The target is a nucleoid-associated protein from Planctomycetota: MFKGLGNLGNIASMMGSLQSLPQKIEELNERMKSERVTGSSPCGRVSVTMNGAGQVESVQIEEGLQGSESEQAVMEATNEAGASAKELFASSIRDMTSEMDLNLPGMDGILSSLTGR

The starting binder is an 83-residue minibinder: MDFLELIFSFFLQVVILAAALAQGEYERARRLNARESDRLMRDNDRLLERARERGDDELVEAYEELRRQMRRIFDYLDEKLDQ

Predicted structure:
């Protein structure tokens, strides 16, 4: 029930927020492309850096690591970086909705779904 | 459902679509955009009709403006999903 939000000030604010949505979406997309996360293998010998959108930007493999050990470490570092990218994205969505002064029912459940539960 | 519930539902769906777009999940985003935009437009039109039947001119204007903004934003998102 949202009847407590029905005064003219609330309506005007929400209509203004609608007009800024494309700009906020563009800002979100730019943040995802520019912000970085890094995942490391448990052994510490491989690290993967990717942006918030999940694009890998670098892979660093310790010299001498080879064979199935290197394959496992790359997989593990990549998965860790991916998990961090999803968390960065979720926090960026929360920041965007907070900047727009929106209290969206069900947002936490949706963000959990988006982070790859 | 009233005007504020509808506009909150719209904001939430836009966030979901923006999330899918930012994560490169274009097929999922396309399905959501088509399904949810149609549903939200139908909900808005139903509520607009009720507001007209009541003669609530201010509420009619609000639903008409919301319809225009929803169409503009869904079209924008559809363009971003198009290759």

The site is a largely helical, hydrophobic surface. Binder helix 1 lies along it, from target Met14 and Leu18, past Leu21 and the loop residues Leu102 and Leu104, to Ile93 and Phe89. Binder helix 3 follows the target helix from Met15 to Glu26, mixing nonpolar contacts with hydrogen bonds and a salt bridge. All structures and binding effects here are computed, not measured. Each design is built on and compared with the reference, the best design so far, which is initially the starting binder.

The first design combines Phe3Leu in helix 1 with Gln69Glu in helix 3. Phe3 rests against target Met15, and Gln69 against target Leu18 and Gln19. According to the structural model, binding is essentially unaffected, so the reference stays. Leu3 meets target Ile11 instead, while Glu69 only grazes target Gln19. Binder Val14 gains target Ile25 and binder Ile7 loses target Leu18, so the changes may cancel.

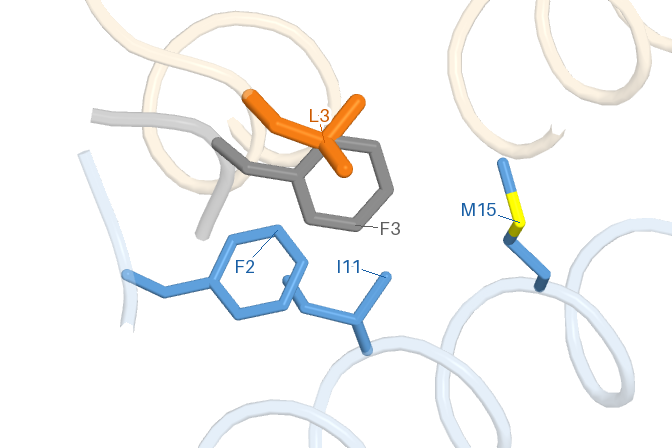
Phe3Leu, with the old side chain in gray, the new one in orange, and target Phe2, Ile11 and Met15 in blue. These views use one predicted model apiece and draw its polar contacts as dashes; the text follows the consensus of the predictions, so the two can differ.

Next come Glu5Trp and Val14Ile, both in helix 1. Glu5 has no lasting target contact, whereas Val14 touches target Leu21. The predicted interaction suffers, and the edits are dropped. The variant cannot be placed reliably on the target, so there are no new contacts to read. Isoleucine may crowd a snug position, but the bulky tryptophan could also be responsible.

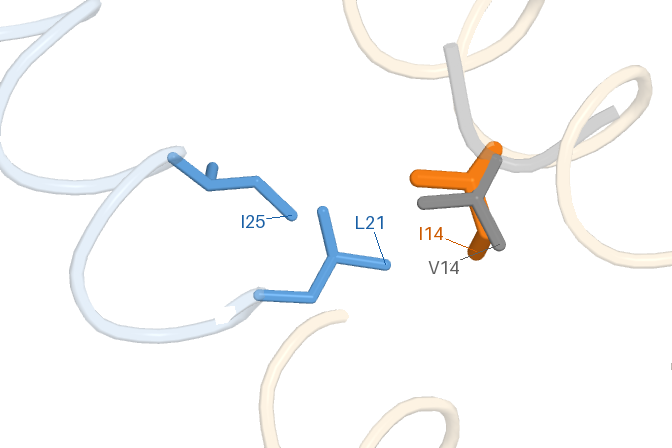
Val14Ile beside target Leu21 and Ile25.

Glu5Val changes the same noncontacting position, now with Arg72Ile. Arg72, in helix 3, hydrogen-bonds to the backbone of target Leu18 and leans on target Pro22. Assessed computationally, this binder underperforms the reference. Its placement is uncertain, but isoleucine's side chain cannot donate that hydrogen bond, which is one plausible cost.

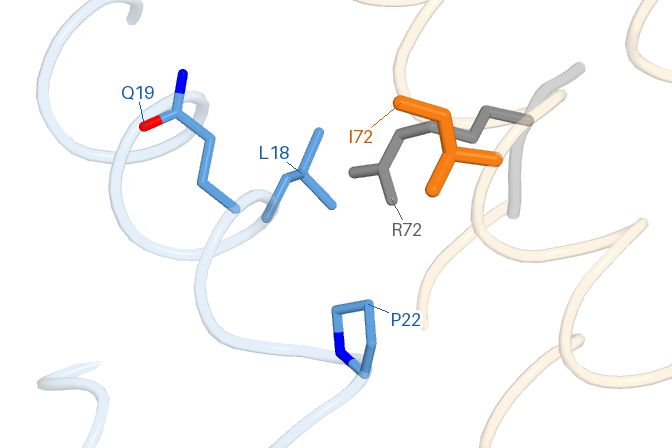
Arg72Ile with target Leu18, Gln19 and Pro22.

Another design pairs Glu5Lys with Gln69Leu, replacing the glutamine that lies against target Leu18 and Gln19. Introducing them is predicted to leave binding intact, and neither is kept. Lys5 finds no steady partner, while Leu69 retains the glutamine's neighbors and adds target Met15. Helix 1 also picks up target Ile25, Met32 and Met96. Notice that extra contacts need not improve a prediction.

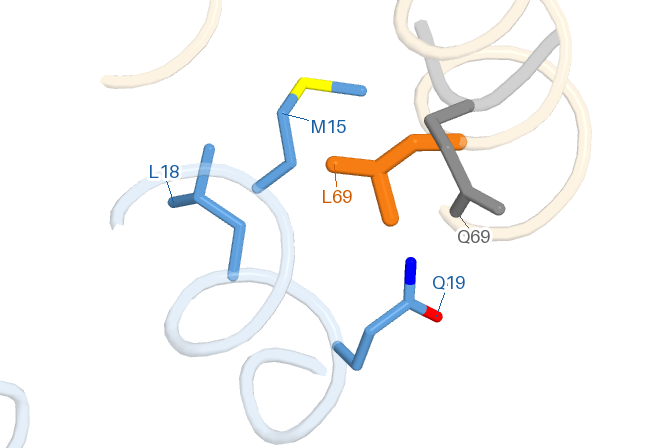
Gln69Leu with target Met15, Leu18 and Gln19.

Phe10His and Leu21Ala both alter helix 1. Phe10 sits against target Leu18, and the binder's own Leu21 has no consistent target contact. The predicted consequence is weakened binding, with no dependable bound structure. Polar histidine may suit a leucine neighbor poorly, or trimming binder Leu21 may disturb the binder's own packing.

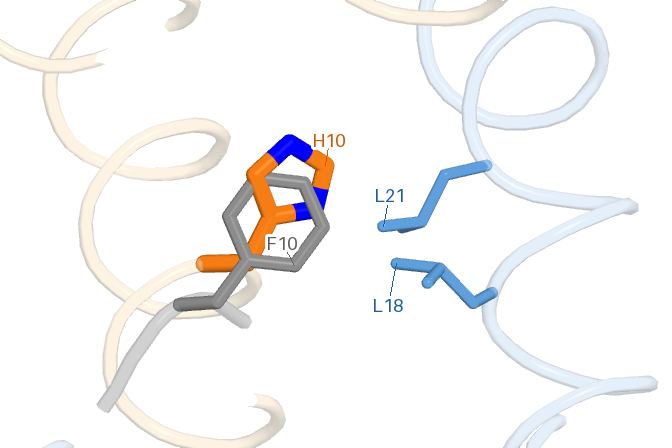
Phe10His near target Leu18 and Leu21.

Now consider Phe11Leu with Arg72Leu. Phe11 nestles among target Leu21, Met100, Leu102 and Leu104, while Arg72 bonds to the target backbone and touches target Pro22. If these edits are applied, binding is expected to go down. No clear arrangement emerges. A smaller residue at position 11 may underfill the hydrophobic cluster, though this design also gives up the arginine's hydrogen bond.

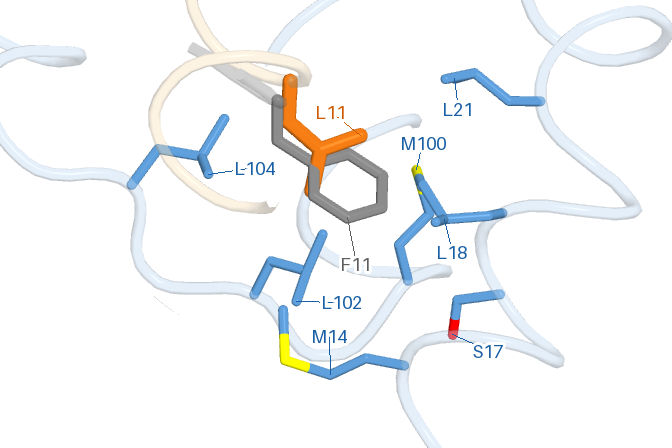
Phe11Leu among target Met14, Ser17, Leu18, Leu21, Met100, Leu102 and Leu104.

Gln23Glu and Gln69Ala replace a helix 1 glutamine that brushes target Lys86 and Leu114, and the helix 3 glutamine beside target Leu18 and Gln19. According to the model, the pair decreases binding, and the bound geometry is unresolved. Since designs with glutamate or leucine at position 69 hold level, alanine may simply be too short. The new charge at position 23 is another candidate.

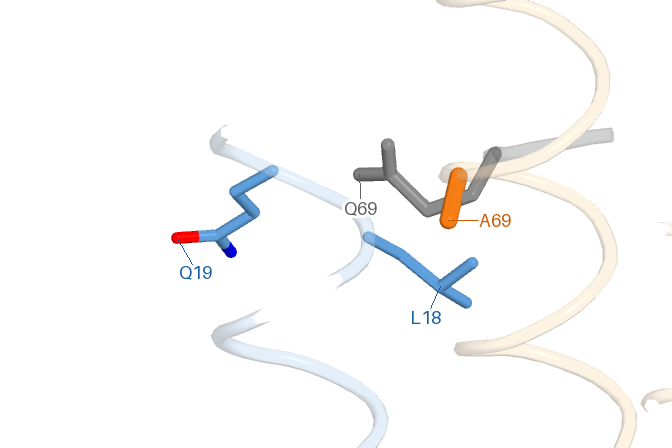
Gln69Ala beside target Leu18 and Gln19.

Leu4Arg and Ala18Lys add positive charges to helix 1. Leu4 contacts target Leu5 and Met14, and Ala18 just reaches target Leu28. The modelled interaction with this variant suffers. Without a trustworthy structure, the reason is a guess from chemistry: burying either charge among nonpolar side chains would strip away its water with little in return.

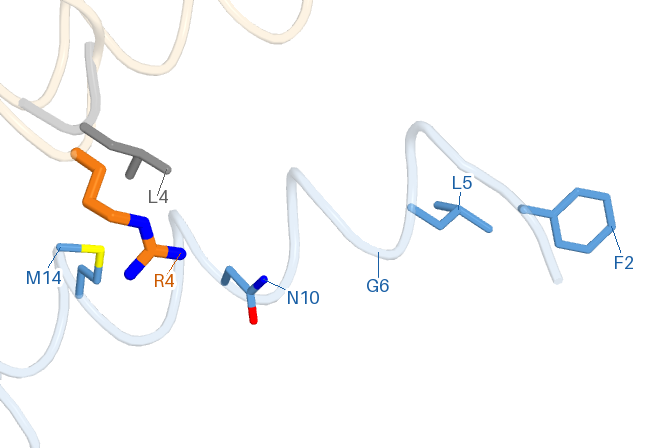
Leu4Arg with target Phe2, Leu5, Gly6, Asn10 and Met14.

Still on the starting binder, Glu5Arg is combined with Ala22Tyr. Glu5 has no regular partner, and Ala22, near the end of helix 1, touches target Phe89. Assessed in the model, the binder outperforms the reference and replaces it, carrying both edits forward. Tyr22 fits against target Met32, Lys86, Phe89 and Leu114 and hydrogen-bonds to the backbone of target Gly52, Ala85 and Lys86. Binder Gln23 settles against target Leu114, while binder Phe8 loses target Leu104. Tyrosine plausibly suits this pocket by offering a ring to its walls and a hydroxyl to its backbone groups. Arg5 makes no steady contact, although its contribution is not tested separately.

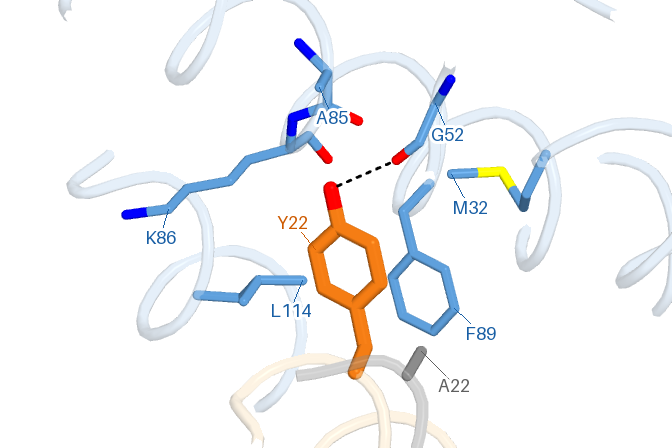
Ala22Tyr, with the old binder laid onto the new pose, among target Met32, Gly52, Ala85, Lys86, Phe89 and Leu114.

Ile7Leu and Glu65Asp follow. In the reference, Ile7 of helix 1 touches target Met14 and Leu18, and Glu65 of helix 3 touches target Met15. Introducing these edits is predicted to lower binding. Both positions keep their partners, and Leu7 adds target Met15. Elsewhere, helix 1 gains contacts with target Leu104, Ile110 and Leu114, but binder Phe11 loses target Ser17, and binder Tyr22 loses its packing and hydrogen bond with target Lys86. These mixed changes do not clearly explain the result.

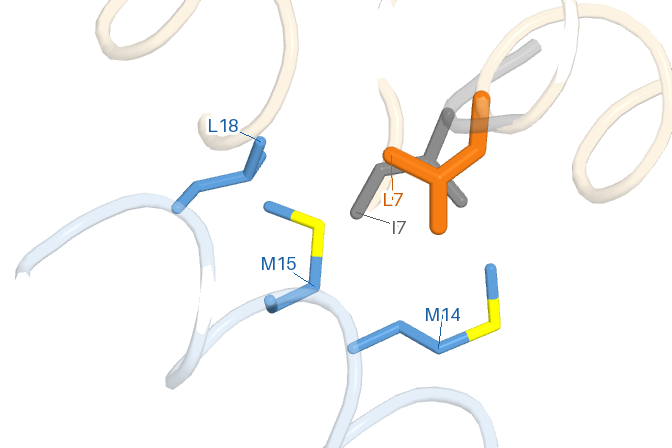
Ile7Leu with target Met14, Met15 and Leu18.

Tyr22Glu and Gln69Thr replace the tyrosine lodged among target Met32, Lys86, Phe89 and Leu114, and a glutamine touching target Leu18. The computed consequence is greatly weakened binding. The variant has no reliable placement. Exchanging an aromatic ring for a negative charge near nonpolar side chains and backbone carbonyls is probably costly, and threonine, a poor helix former, may add to that.

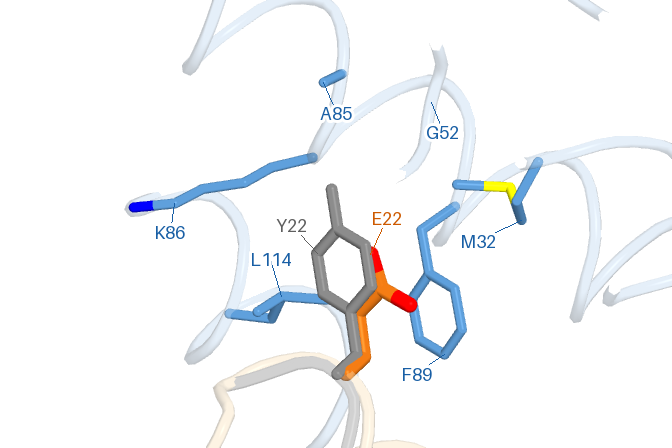
Tyr22Glu, with the variant laid onto the earlier design's pose, among target Met32, Gly52, Ala85, Lys86, Phe89 and Leu114.

The next design carries Ala18Leu and Tyr76Phe. Ala18 now lightly contacts target Phe89 and Ile93. Tyr76, in helix 3, lies against target Ile25 and Glu26 and hydrogen-bonds to the latter. If both edits are applied, predicted binding goes up sharply, and this design becomes the reference. Binder Leu18 bridges target Ile25 and Ile93, while Phe76 covers target Pro22, Ile25 and Glu26 without the hydrogen bond. Binder Leu4, Phe8 and Leu12 also gain target Met14, Leu104 and Ile110, respectively. A likely reading is that the pair fills out the hydrophobic interface enough to make that bond dispensable.

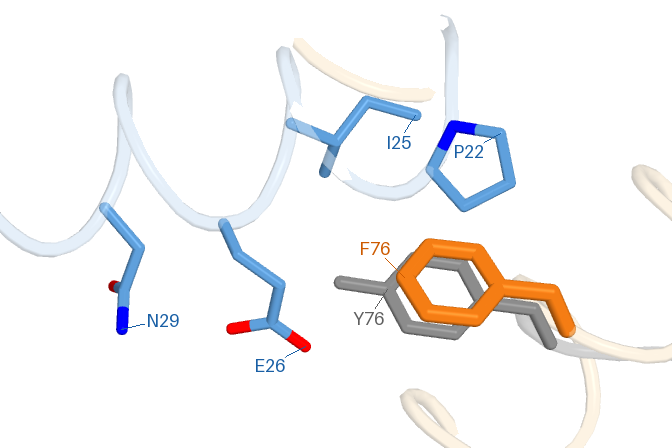
Tyr76Phe with target Pro22, Ile25, Glu26 and Asn29.

Leu18Ala comes with Leu59Gln. Binder Leu18 spans target Ile25 and Ile93, and Leu59, in helix 3, touches target Leu5. According to the structural model, these edits decrease binding greatly. Ala18 again only skims target Phe89 and Ile93, Gln59 has no stable contact, and binder Ala62 loses target Phe2. Because Phe76 is still present, the result supports a role for leucine at position 18, though Leu59Gln may share the blame.

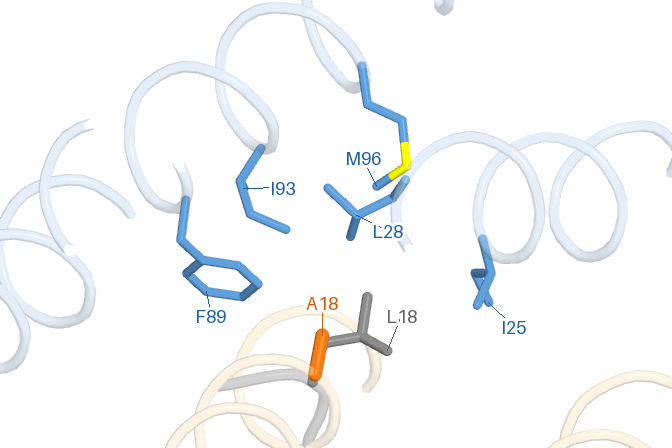
Binder Leu18Ala among target Ile25, Leu28, Phe89, Ile93 and Met96.

Val15Ile and Tyr22Trp enlarge two helix 1 residues. Val15 touches target Ile93 and Met107, and Tyr22 occupies its pocket, bonded to the backbone of target Gly52 and Ala85. The predicted interaction is about the same, so the reference stands. Ile15 keeps only target Ile93. Trp22 retains the tyrosine's packing and the bond to target Gly52, and rests on target Ala85 without bonding to it. The pocket appears to accept another aromatic hydrogen-bond donor.

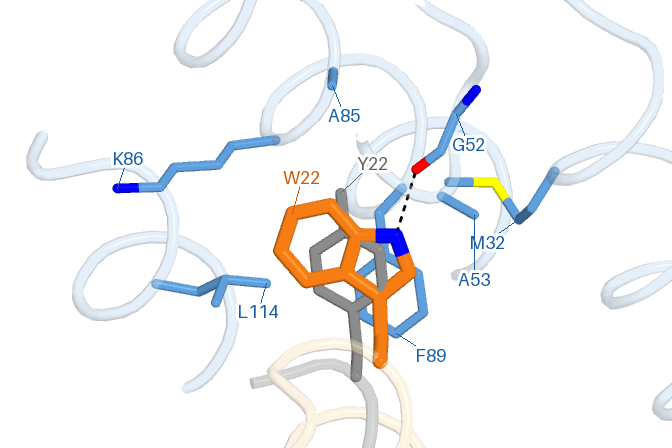
Tyr22Trp among target Met32, Gly52, Ala53, Ala85, Lys86, Phe89 and Leu114.

Ala19Val is paired with Glu27Ala. Ala19, in helix 1, grazes target Phe89 and Ile110, while Glu27, in helix 2, has no persistent target contact. On computed assessment, the binder outperforms the reference, and both edits are carried forward. Val19 adds target Leu111 to those glancing contacts, and Ala27 remains without a partner. The contacts explain little here; a bit more nonpolar bulk or the loss of a negative charge might contribute.

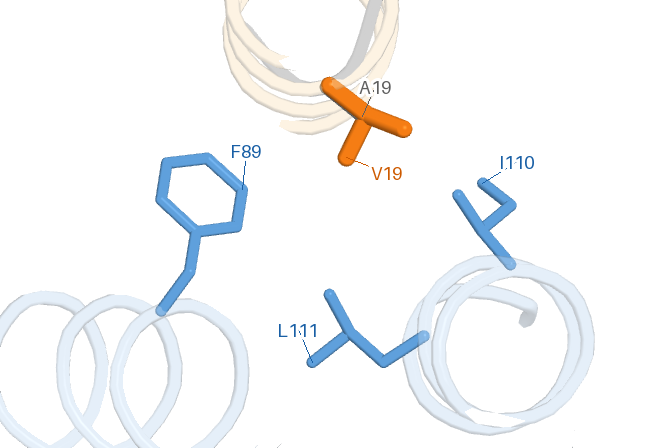
Ala19Val near target Phe89, Ile110 and Leu111.

Tyr22Trp appears again, now with Phe8Leu. Phe8 lies against target Met14, Leu102 and Leu104, and Tyr22 holds the same pocket and backbone bonds. Introducing the pair is expected to leave binding intact, and the reference is unchanged. Leu8 keeps only target Met14. Trp22 still bonds to target Gly52, but loses target Met32 and the bond to target Ala85. Binder Val19 sits more firmly on target Phe89, which may offset the losses.

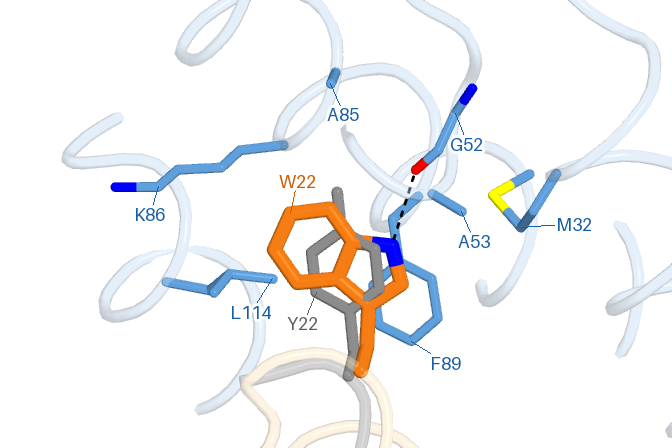
Tyr22Trp shown with target Met32, Gly52, Ala53, Ala85, Lys86, Phe89 and Leu114.

Phe10Val and Ala62Gln change a ring resting on target Leu18 and a helix 3 alanine that just reaches target Met15. The predicted consequence is preserved binding, and the edits are not kept. Val10 only brushes target Leu18, as Gln62 does target Leu8 and Ile11. Binder Arg72 gains packing with target Gln19, while binder Phe3 loses target Met15. The ring at position 10 thus seems dispensable in this setting, so the earlier Phe10His result may reflect polarity or the accompanying Leu21Ala.

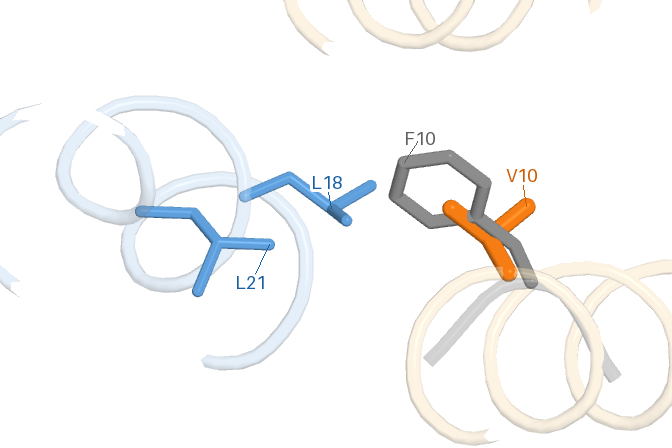
Phe10Val beside target Leu18 and Leu21.

The best design overall is the reference established by Ala19Val and Glu27Ala, which also carries Glu5Arg, Ala18Leu, Ala22Tyr and Tyr76Phe. It is predicted to bind far better than the starting binder, and its interface is modelled with confidence.

Its sequence is: MDFLRLIFSFFLQVVILLVALYQGEYARARRLNARESDRLMRDNDRLLERARERGDDELVEAYEELRRQMRRIFDFLDEKLDQ

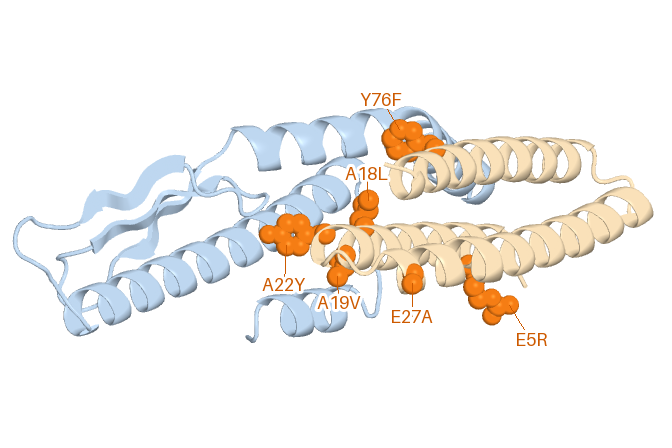
The whole final complex, with the target in pale blue, the binder in pale orange, and side chains that differ from the start as orange spheres.

The predictions favor a continuous hydrophobic face on binder helix 1. Phe11 sits in the cluster around target Leu21, Met100, Leu102 and Leu104, supported by nonpolar residues at binder positions 7, 12, 14 and 15. Position 18 appears to want a leucine that reaches target Ile25 and Ile93. Position 22 favors tyrosine or tryptophan, aromatics that can fill the pocket beside target Phe89 and bond to the backbone of target Gly52. On helix 3, the favored arrangement has Arg72 bonding to the target backbone, Ile73 and Phe76 lying over target Pro22, and Lys80 forming a salt bridge with target Glu26.

Binder positions 3, 8, 10 and 69 tolerate some substitution. Because every design pairs two edits, the advice on any single position remains an inference. With that caution, the predictions favor avoiding charge at binder positions 4, 18 and 22, histidine at 10, smaller side chains at 11 and 18, alanine or threonine at 69, and purely nonpolar replacements for Arg72.